User: The target is an endonuclease/exonuclease/phosphatase family protein from Erysipelothrix: MLKVGTYNIRLLADDGVDSWKYRSQYLIESLEKDAYDVIGLQEVTPKQYHDLAQIPGYRLVGQAREVDGSGEASPILFNEQTLECLEDKTYWLSDTPDVPSKFENSACNRVATIATFRIKKSDVVFQFASCHIDHIVTDAQAKQIYVLTTLMDKNLPVIITGDFNLTPDAAPIQLLEAKYQSVAKDSKFGTFNDFDTQQDVMDMERIDYIFLDDSWTIHASDIVVAVNEKGRYNSDHFPVIGVISQT

The starting binder is a nanobody: QVQLQESGGGLVQPGGSLRLSCAASGRTSFRSTMGWFRQAPGKGREFVASIGVSDGKTDYTDSVKGRFTISRDNAKNTMYLQMNNLKPEDTATYYCARKLSRRFTSSVEKYRHWGQGTQVTVSS

In silico complex, binder last:
């Protein structure tokens, strides 16, 4: 059994009562409580990266999207006791993935962190991706998703996670769901909450996904809708959780 | 949290015009819809118009089409309702509202953030 997730943690910005300094403790505690084996994170800025890297028993891999190392990253956090990281690399979702770049019509640089893991108990090797797809231009979104799928290793079990900024009715998501299994596909909950604890979670947009190739069996799925001790959300997104195994 | 404040209501003669404003403070996601609702004495709150924050897509109830225009100034985080050719039937308290979804709905219960309202009275 492998517990996997995706979680856009909302970058470090002045969000008033929802600024990182007020929610970071609760978010980190939730990561420890949920006990992921591996989780794709998005909107991770340098300060947040440092804070997450301090979680005992976990490692964080992936680099920021800007040339100078600034801006957000889409890193992967994993449990060192259950997984060994054999390889990791951050790619830009563009025509030139090995260097900082973007499609001309993309709002900003977009990255995917792709890592190869070995499950220590079983010696199974799999590939895991964390991405954050463009939020504005549909053509850029489709091109970024195509680049991402092209970068995945066809000879390994594959897990693709991220904030796709697209709802299930969008053509690029429908194409992915034709090729891959989708965790929490039948959930009535959205994932984008905008820190709005008054909004009905069934009216929220679902834009965060975990896609699996056919080698995986899904045992459990969840979108984690919870408030912290102060009655606030820990991020403007909810995490998506899957419990999976090799078929 | 979002806070909403209406202004611009008043007394006007039939055929006159008013412009309502709704200033929003706090977060406003591009995945949101802003709307105007109204409530006449003894009646339920009814949909008037809505505008998408990111795409600017507008929707209107039939009785105001061609007379009312909804707009938004993203820089000021302010929504407007230009009301022309006002009729006595337009007399109501007008409320600014917001929901976290881009899908159109006229349903009052889907809007979870509300202003205090501003009175519009159209009488001869």
């Amino acid at each position: 059994m492998l517990k996997v997730g995706t979680y856009n943690i909302r970058l470090l910005a002045d969000d008033g009562v929802d600024s990182w300094k007020y929610r970071s403790q609760y978010l980190i505690e939730s990561l420890e409580k949920d006990a992921y084996d591996v989780i794709g994170l998005q909107e991770v800025t340098p300060k947040q990266y440092h804070d997450l890297a301090q979680i005992p028993g976990y490692r964080l891999v992936g680099q920021a999207r800007e040339v100078d190392g600034s801006g957000e990253a889409s890193p992967i956090l994993f449990n060192e006791q259950t997984l060994e990281c054999l390889e990791d690399k951050t790619y830009w979702l563009s025509d030139t993935p090995d260097v900082p770049s973007k499609f001309e019509n993309s709002a900003c640089n977009r990255v995917a962190t792709i890592a190869t893991f070995r499950i220590k108990k079983s010696d199974v090797v799999f590939q895991f991706a964390s991405c954050h797809i463009d939020h504005i231009v549909t053509d850029a979104q489709a091109k970024q998703i195509y680049v991402l799928t092209t970068l995945m290793d066809k000879n390994l079990p594959v897990i693709i996670t991220g904030d796709f900024n697209l709802t299930p009715d969008a053509a690029p998501i429908q194409l992915l769901e034709a090729k891959y299994q989708s965790v929490a596909k039948d959930s009535k909950f959205g994932t984008f909450n905008d820190f709005d604890t008054q909004q009905d979670v069934m009216d929220m947009e679902r834009i965060d996904y975990i896609f699996l190739d056919d080698s995986w069996t899904i045992h459990a799925s969840d979108i984690v809708v919870a408030v912290n001790e102060k009655g606030r959300y820990n991020s403007d997104h909810f995490p998506v959780i899957g419990v999976i195994s090799q078929t | 949290q979002v806070q909403l404040q209406e202004s611009g209501g008043g007394l006007v003669q039939p055929g006159g015009s008013l412009r309502l404003s709704c200033a929003a403070s706090g977060r406003t996601s591009f995945r949101s819809t802003m709307g105007w609702f109204r409530q006449a004495p003894g009646k339920g709150r009814e949909f008037v118009a809505s505008i998408g924050v990111s795409d600017g897509k507008t929707d209107y109830t039939d009785s105001v089409k061609g007379r009312f225009t909804i707009s938004r100034d993203n820089a000021k985080n302010t929504m407007y309702l230009q009301m022309n050719n006002l009729k006595p039937e337009d007399t109501a308290t007008y409320y600014c509202a917001r929901k976290l979804s881009r899908r159109f709905t006229s349903s009052v219960e889907k809007y979870r953030h509300w202003g205090q309202g501003t009175q519009v009275t159209v009488s001869s």

How does it sit on the target?

Advisor: Its CDR1 and CDR3 loops meet an acidic surface made mostly of loops. Binder Arg31 and Leu100 pack against target Phe192, while several binder arginines form salt bridges nearby. All structures and binding effects here are computed, with no experimental test. Numbering is sequential along each chain, not an antibody scheme, so residues above 124 always belong to the target.

User: What does Phe30Gly/Arg31Leu/Lys99Tyr/Leu100Gln do to the binder?

Advisor: Binder Phe30 touches target His135, Arg31 bonds to Asn165 and Glu205, Lys99 grazes Gln199, and Leu100 lies against Phe192, Asn193, Asp194 and Gln199. Predicted binding is reduced. No reliable pose emerges, but losing arginine's charge and leucine's nonpolar packing may both contribute.

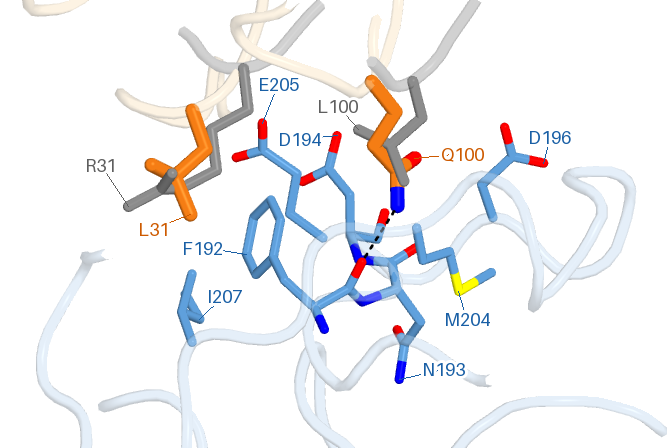
Leu100Gln and Arg31Leu, with old side chains gray, new ones orange, and target residues, including Phe192 and Glu205, blue. In every panel, a dashed line is a polar contact in that particular model; some don't hold up in repeat predictions, and the text doesn't count them.

User: And Leu100Met/Ser101Asn/His113Lys?

Advisor: Besides Leu100, this replaces binder Ser101, which skims target Asp203, and His113, which hydrogen-bonds to Asp196 and touches Gln198. The variant comes out behind in the prediction. Its placement is uncertain, though extra positive charge is apparently not enough on this acidic surface.

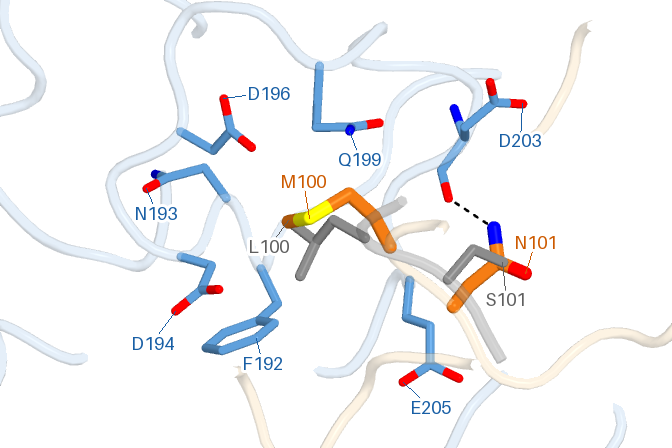
Leu100Met and Ser101Asn with target Phe192, Gln199 and Asp203.

User: What about Ser29Ile/Arg31Gln?

Advisor: Binder Ser29 rests against target Phe192 and Asp194, and Arg31 pairs with Glu205. This variant is predicted to bind more weakly. Its contacts are unresolved; isoleucine may crowd the site, and glutamine cannot form a salt bridge.

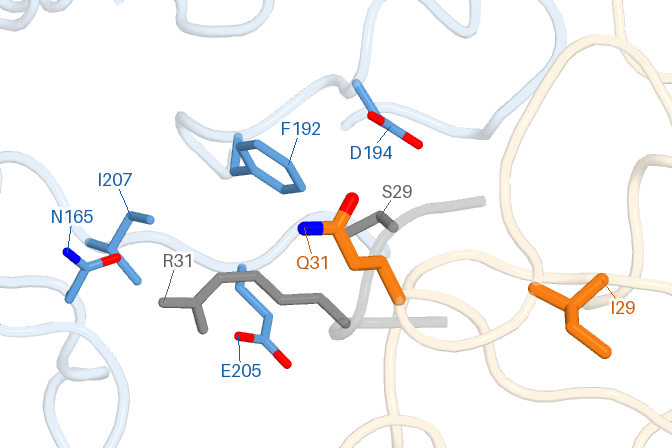
Arg31Gln and Ser29Ile overlaid on the earlier pose, with target Phe192, Asp194 and Glu205.

User: How does Leu100Tyr/Ser101Tyr/Arg102Asn/Arg112Asn fare?

Advisor: Alongside the packed Leu100 and peripheral Ser101, it replaces binder Arg102 and Arg112, which pair with target Glu205 and Asp200 respectively. Predicted binding is greatly reduced. There is no dependable pose, but adding two bulky rings while removing two salt bridges could explain it.

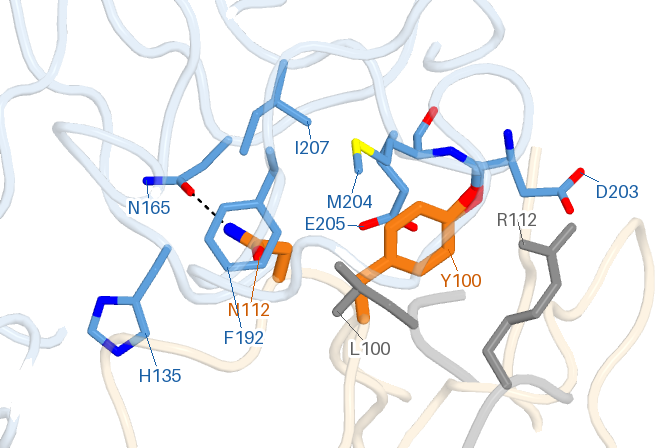
Leu100Tyr and Arg112Asn with target Phe192, Asp203 and Glu205.

User: And Phe30Tyr/Arg103Lys/Arg112Tyr?

Advisor: Binder Phe30 touches target His135, Arg103 has no stable contact, and Arg112 engages Gln198 and Asp200. Predicted binding is improved, making this the current lead. Binder Tyr30 keeps His135 and adds a hydrogen bond to Asn165. Tyr112 lies along Gln199, Asp200 and Asp203, hydrogen-bonding to the last. Lys103 stays free, and Arg31 loses packing against Glu205. The tyrosines' combination of packing and hydrogen bonding probably outweighs the lost salt bridge.

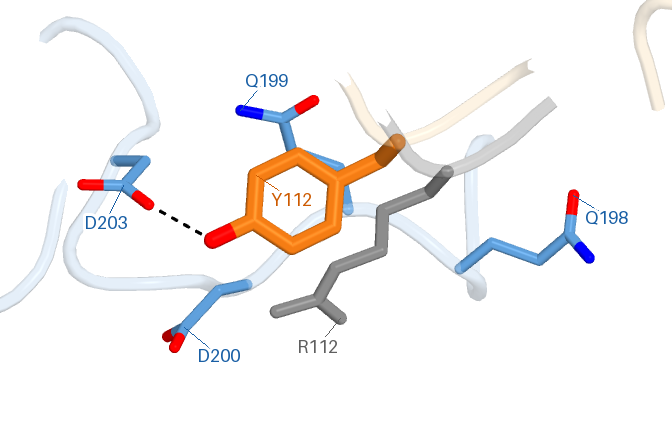
Arg112Tyr with target Gln198, Gln199, Asp200 and Asp203.

User: What happens with Lys99His/Ser101Gly/Arg102Thr/Val108Pro?

Advisor: Binder Lys99 and Ser101 only brush the target, Val108 has no steady partner, and Arg102 holds Glu205 by a salt bridge and a backbone hydrogen bond. The modelled interface improves, and this becomes the current lead. Binder Thr102 keeps the backbone bond and adds packing and another hydrogen bond to Glu205, while Arg31 loses one bond to Asn165. The other new residues make little or no contact. A short hydroxyl side chain may suit Glu205, although glycine and proline could also reshape the loop.

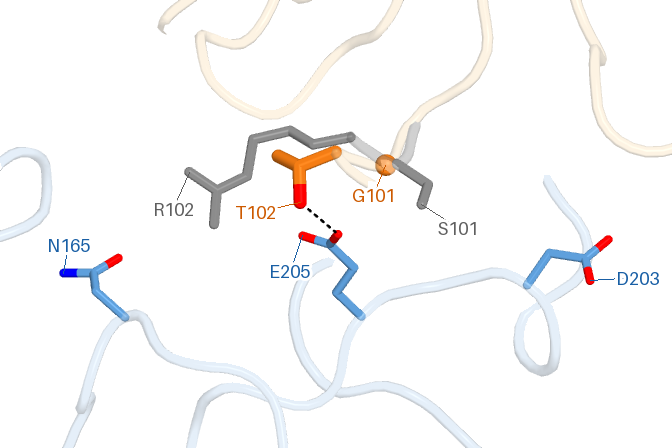
Arg102Thr and Ser101Gly with target Asn165, Asp203 and Glu205.

User: What about Ser29Phe/Leu100Tyr/Lys110Arg/Tyr112Arg?

Advisor: Binder Ser29 and Leu100 both touch target Phe192 and Asp194, while Lys110 and Tyr112 bond to Asp203. The variant falls far behind in the prediction. Its pose is unclear, but the rings may be too large for positions 29 and 100.

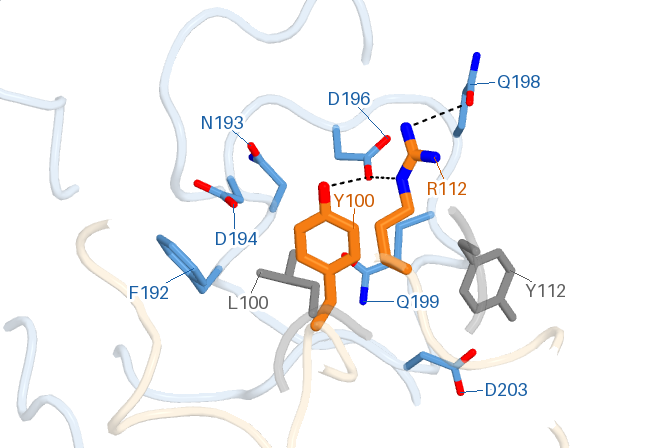
Leu100Tyr and Tyr112Arg with target Phe192, Gln199 and Asp203.

User: And Thr28Ile/Gly52Ile?

Advisor: Neither binder residue, Thr28 in CDR1 or Gly52 in CDR2, steadily touches the target. The variant is predicted to bind more tightly and becomes the current lead. Neither isoleucine makes stable contact, and binder Arg27 loses its contacts with target Asp15, Phe195 and Asp236. The contacts do not explain this gain.

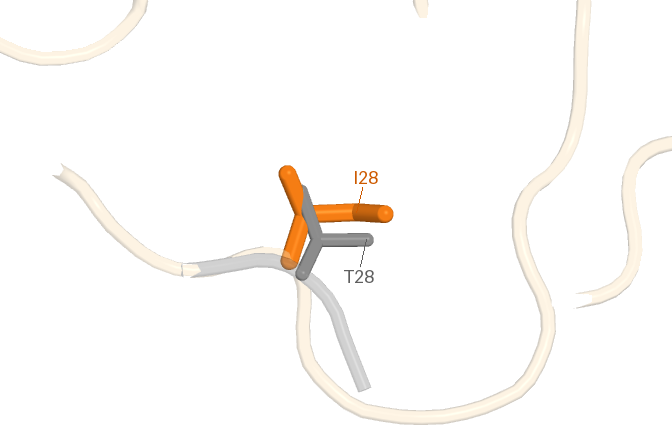
Thr28Ile, with no target residue near enough to draw.

User: What does Thr102Leu/Tyr112Arg do?

Advisor: Binder Thr102 hydrogen-bonds to target Glu205, and Tyr112 to Asp203. The modelled interface deteriorates sharply. Binder Leu102 keeps only the backbone bond, while Arg112 touches Gln199 and pairs with Asp196. Arg98 loses its own bridge to Asp196, and Leu100 loses Asn193 and its backbone bond to Gln199. A loosened CDR3 seems to outweigh the bonds gained by binder Arg27 and Arg31.

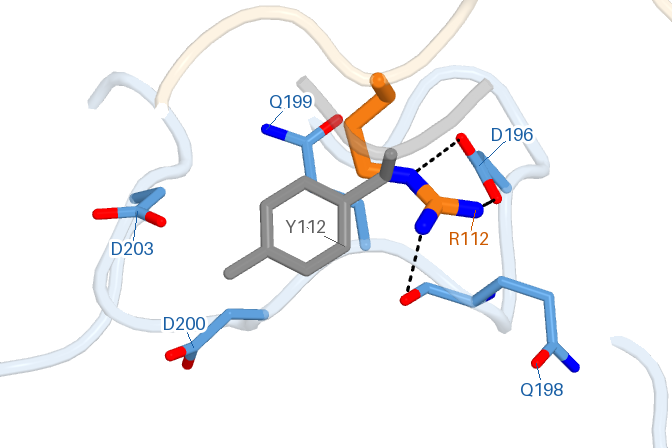
Tyr112Arg with target Asp196, Gln199 and Asp203.

User: How about Arg31Leu/His99Leu/Thr102Tyr/His113Gln?

Advisor: Binder Arg31 and Thr102 share target Glu205, His99 grazes Gln199 and Asp203, and His113 bonds to Asp196. Predicted binding is strongly reduced. No trustworthy pose is available, but replacing both of those Glu205 partners is a plausible cause.

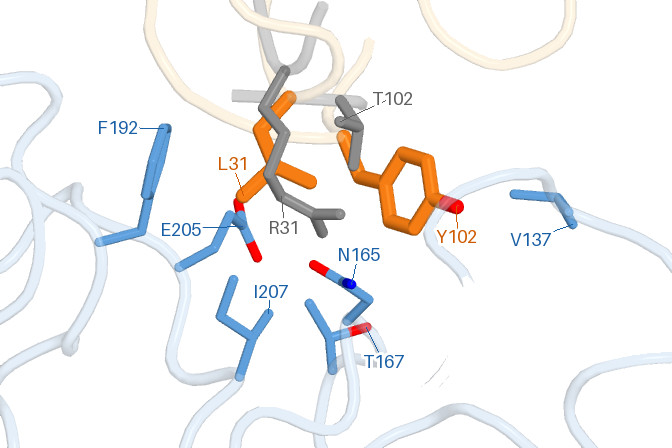
Arg31Leu and Thr102Tyr with target Asn165, Phe192 and Glu205.

User: And Arg27Tyr/Ser29Ala/Arg31Asn/Lys103Arg?

Advisor: Binder Arg27 sits near the like-charged target Arg10, Ser29 touches Phe192, Arg31 pairs with Glu205, and Lys103 now pairs with Asp169. This variant is predicted to bind much more weakly. Its contacts are uncertain; any relief of repulsion may matter less than losing Arg31's reach and charge.

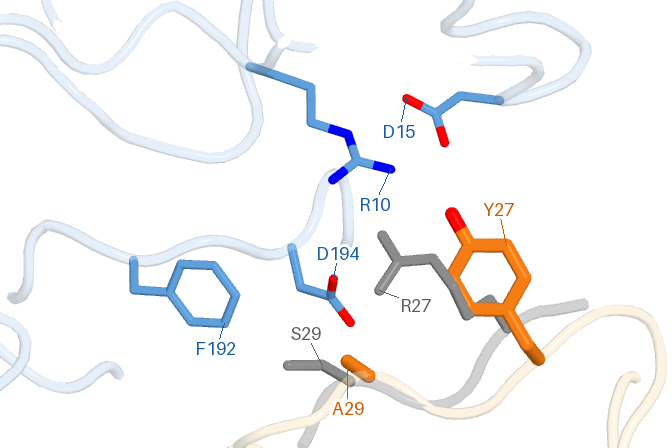
Arg27Tyr and Ser29Ala overlaid on the earlier pose, with target Arg10, Phe192 and Asp194.

User: What about Tyr30Phe/Gly101Ser/Thr102Val/Tyr112Lys?

Advisor: Binder Tyr30 touches target His135, Gly101 skims Glu205, Thr102 bonds to it, and Tyr112 contacts Gln199, Asp200 and Asp203. The prediction puts this variant far behind. Binder Phe30 keeps His135 and Ser101 gains a bond to Glu205, but Val102 retains only its backbone bond and Lys112 scarcely reaches Asp203. Leu100 again loses Asn193 and its Gln199 bond. This suggests that threonine's hydroxyl, Tyr112, or both help seat CDR3.

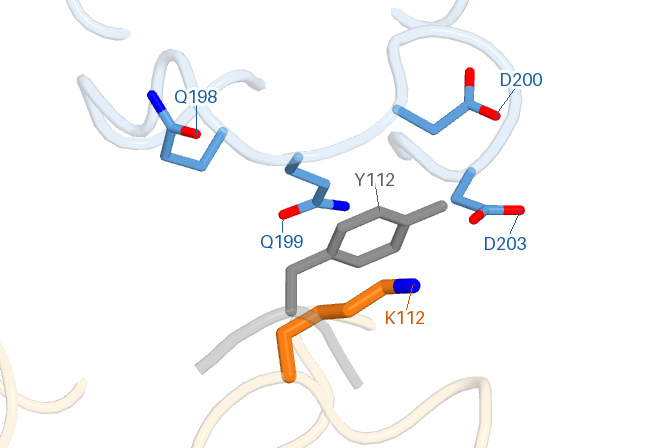
Tyr112Lys with target Gln199, Asp200 and Asp203.

User: How does Ser54Ala/Lys57Ser/Arg98Phe/Ser107Asn fare?

Advisor: Binder Arg98 forms salt bridges with target Asp194 and Asp196; the other three lack stable contacts. The variant comes out ahead in the prediction and is now the current lead. None of the new residues steadily touches the target, while binder Leu100 trades Phe192 for Asp196. Those salt bridges appear dispensable, but the contacts leave the gain unexplained.

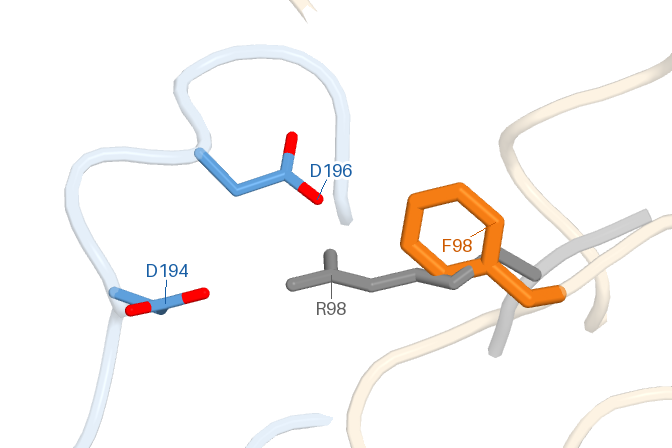
Arg98Phe with target Asp194 and Asp196.

User: And Arg31Ile/Gly101Ala/Lys103Gly/Lys110Leu?

Advisor: Binder Arg31, Lys103 and Lys110 pair with target Glu205, Asp169 and Asp203 respectively, and Gly101 brushes Glu205. The modelled interface deteriorates severely. The nanobody changes pose: Ile31 has no stable partner, Ala101 meets Val224, Gly103 grazes Ala226, and Leu110 touches Val201 and Val225. The three salt bridges probably help orient the binder.

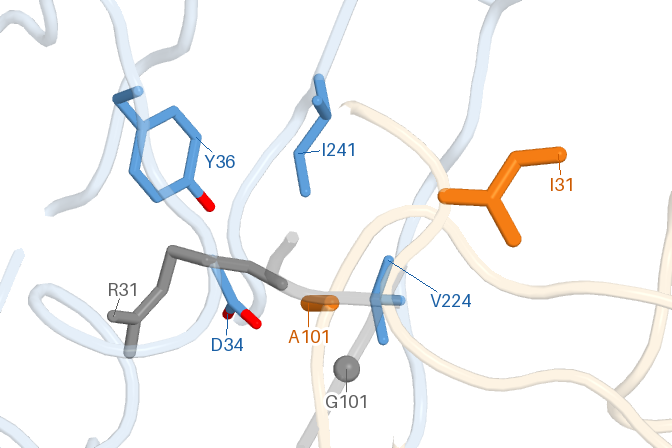
Arg31Ile and Gly101Ala, with the earlier binder overlaid on the variant's pose, beside target Tyr36, Val224 and Ile241.

User: What does Tyr30Phe/Leu100Asp/Gly101Thr/Lys103Thr do?

Advisor: Binder Tyr30 and Gly101 lightly touch target His135 and Glu205, Leu100 nestles against Asn193, Asp194, Asp196 and Gln199, and Lys103 pairs with Asp169. Predicted binding is greatly reduced. The pose is unresolved, but an aspartate among aspartates would likely be repelled, and threonine cannot replace lysine's salt bridge.

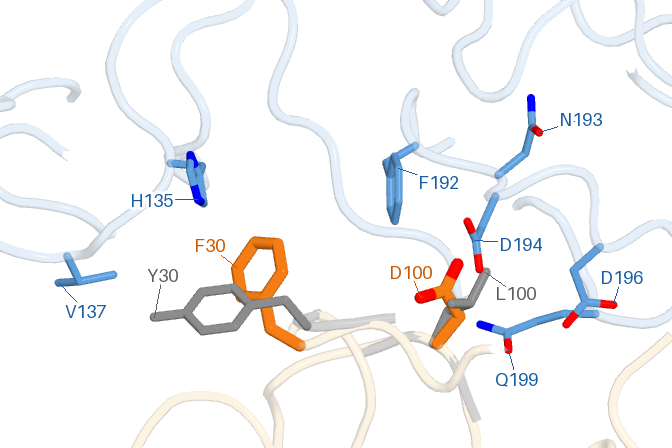
Tyr30Phe and Leu100Asp overlaid on the earlier pose, with target His135, Asp194 and Asp196.

User: Which design is best overall?

Advisor: The current lead, carrying Thr28Ile/Phe30Tyr/Gly52Ile/Ser54Ala/Lys57Ser/Arg98Phe/Lys99His/Ser101Gly/Arg102Thr/Arg103Lys/Ser107Asn/Val108Pro/Arg112Tyr. Its interface is confidently modelled, and its predicted binding is greatly improved over the start.

Its sequence is: QVQLQESGGGLVQPGGSLRLSCAASGRISYRSTMGWFRQAPGKGREFVASIIVADGSTDYTDSVKGRFTISRDNAKNTMYLQMNNLKPEDTATYYCAFHLGTKFTSNPEKYYHWGQGTQVTVSS

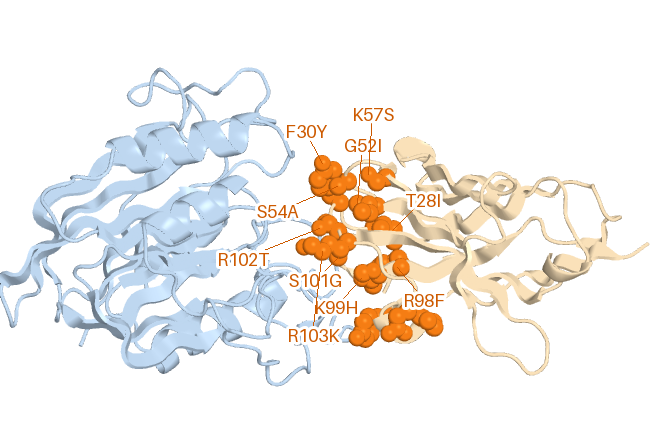
The final complex, with the target pale blue, the binder pale orange and substituted side chains as orange spheres.

User: What does this target want from a binder?

Advisor: The predictions favor well-placed positive charges: binder Arg31 at target Glu205, where it also packs against Phe192 and Ile207, Lys103 at Asp169, and Lys110 at Asp203. They also favor a small residue at binder position 29, leucine at 100, and side chains that both pack and hydrogen-bond: Thr102 at Glu205, Tyr112 at Asp203, and His113 at Asp196 and Gln198. Not every salt bridge is needed, since variants replacing the binder's arginines at 98, 102 and 112 can come out ahead.

The predictions argue against replacing Arg31 or Leu100, enlarging Ser29, or pairing a nonpolar residue at 102 with a positive one at 112. Because the substitutions come in groups, each preference remains an inference.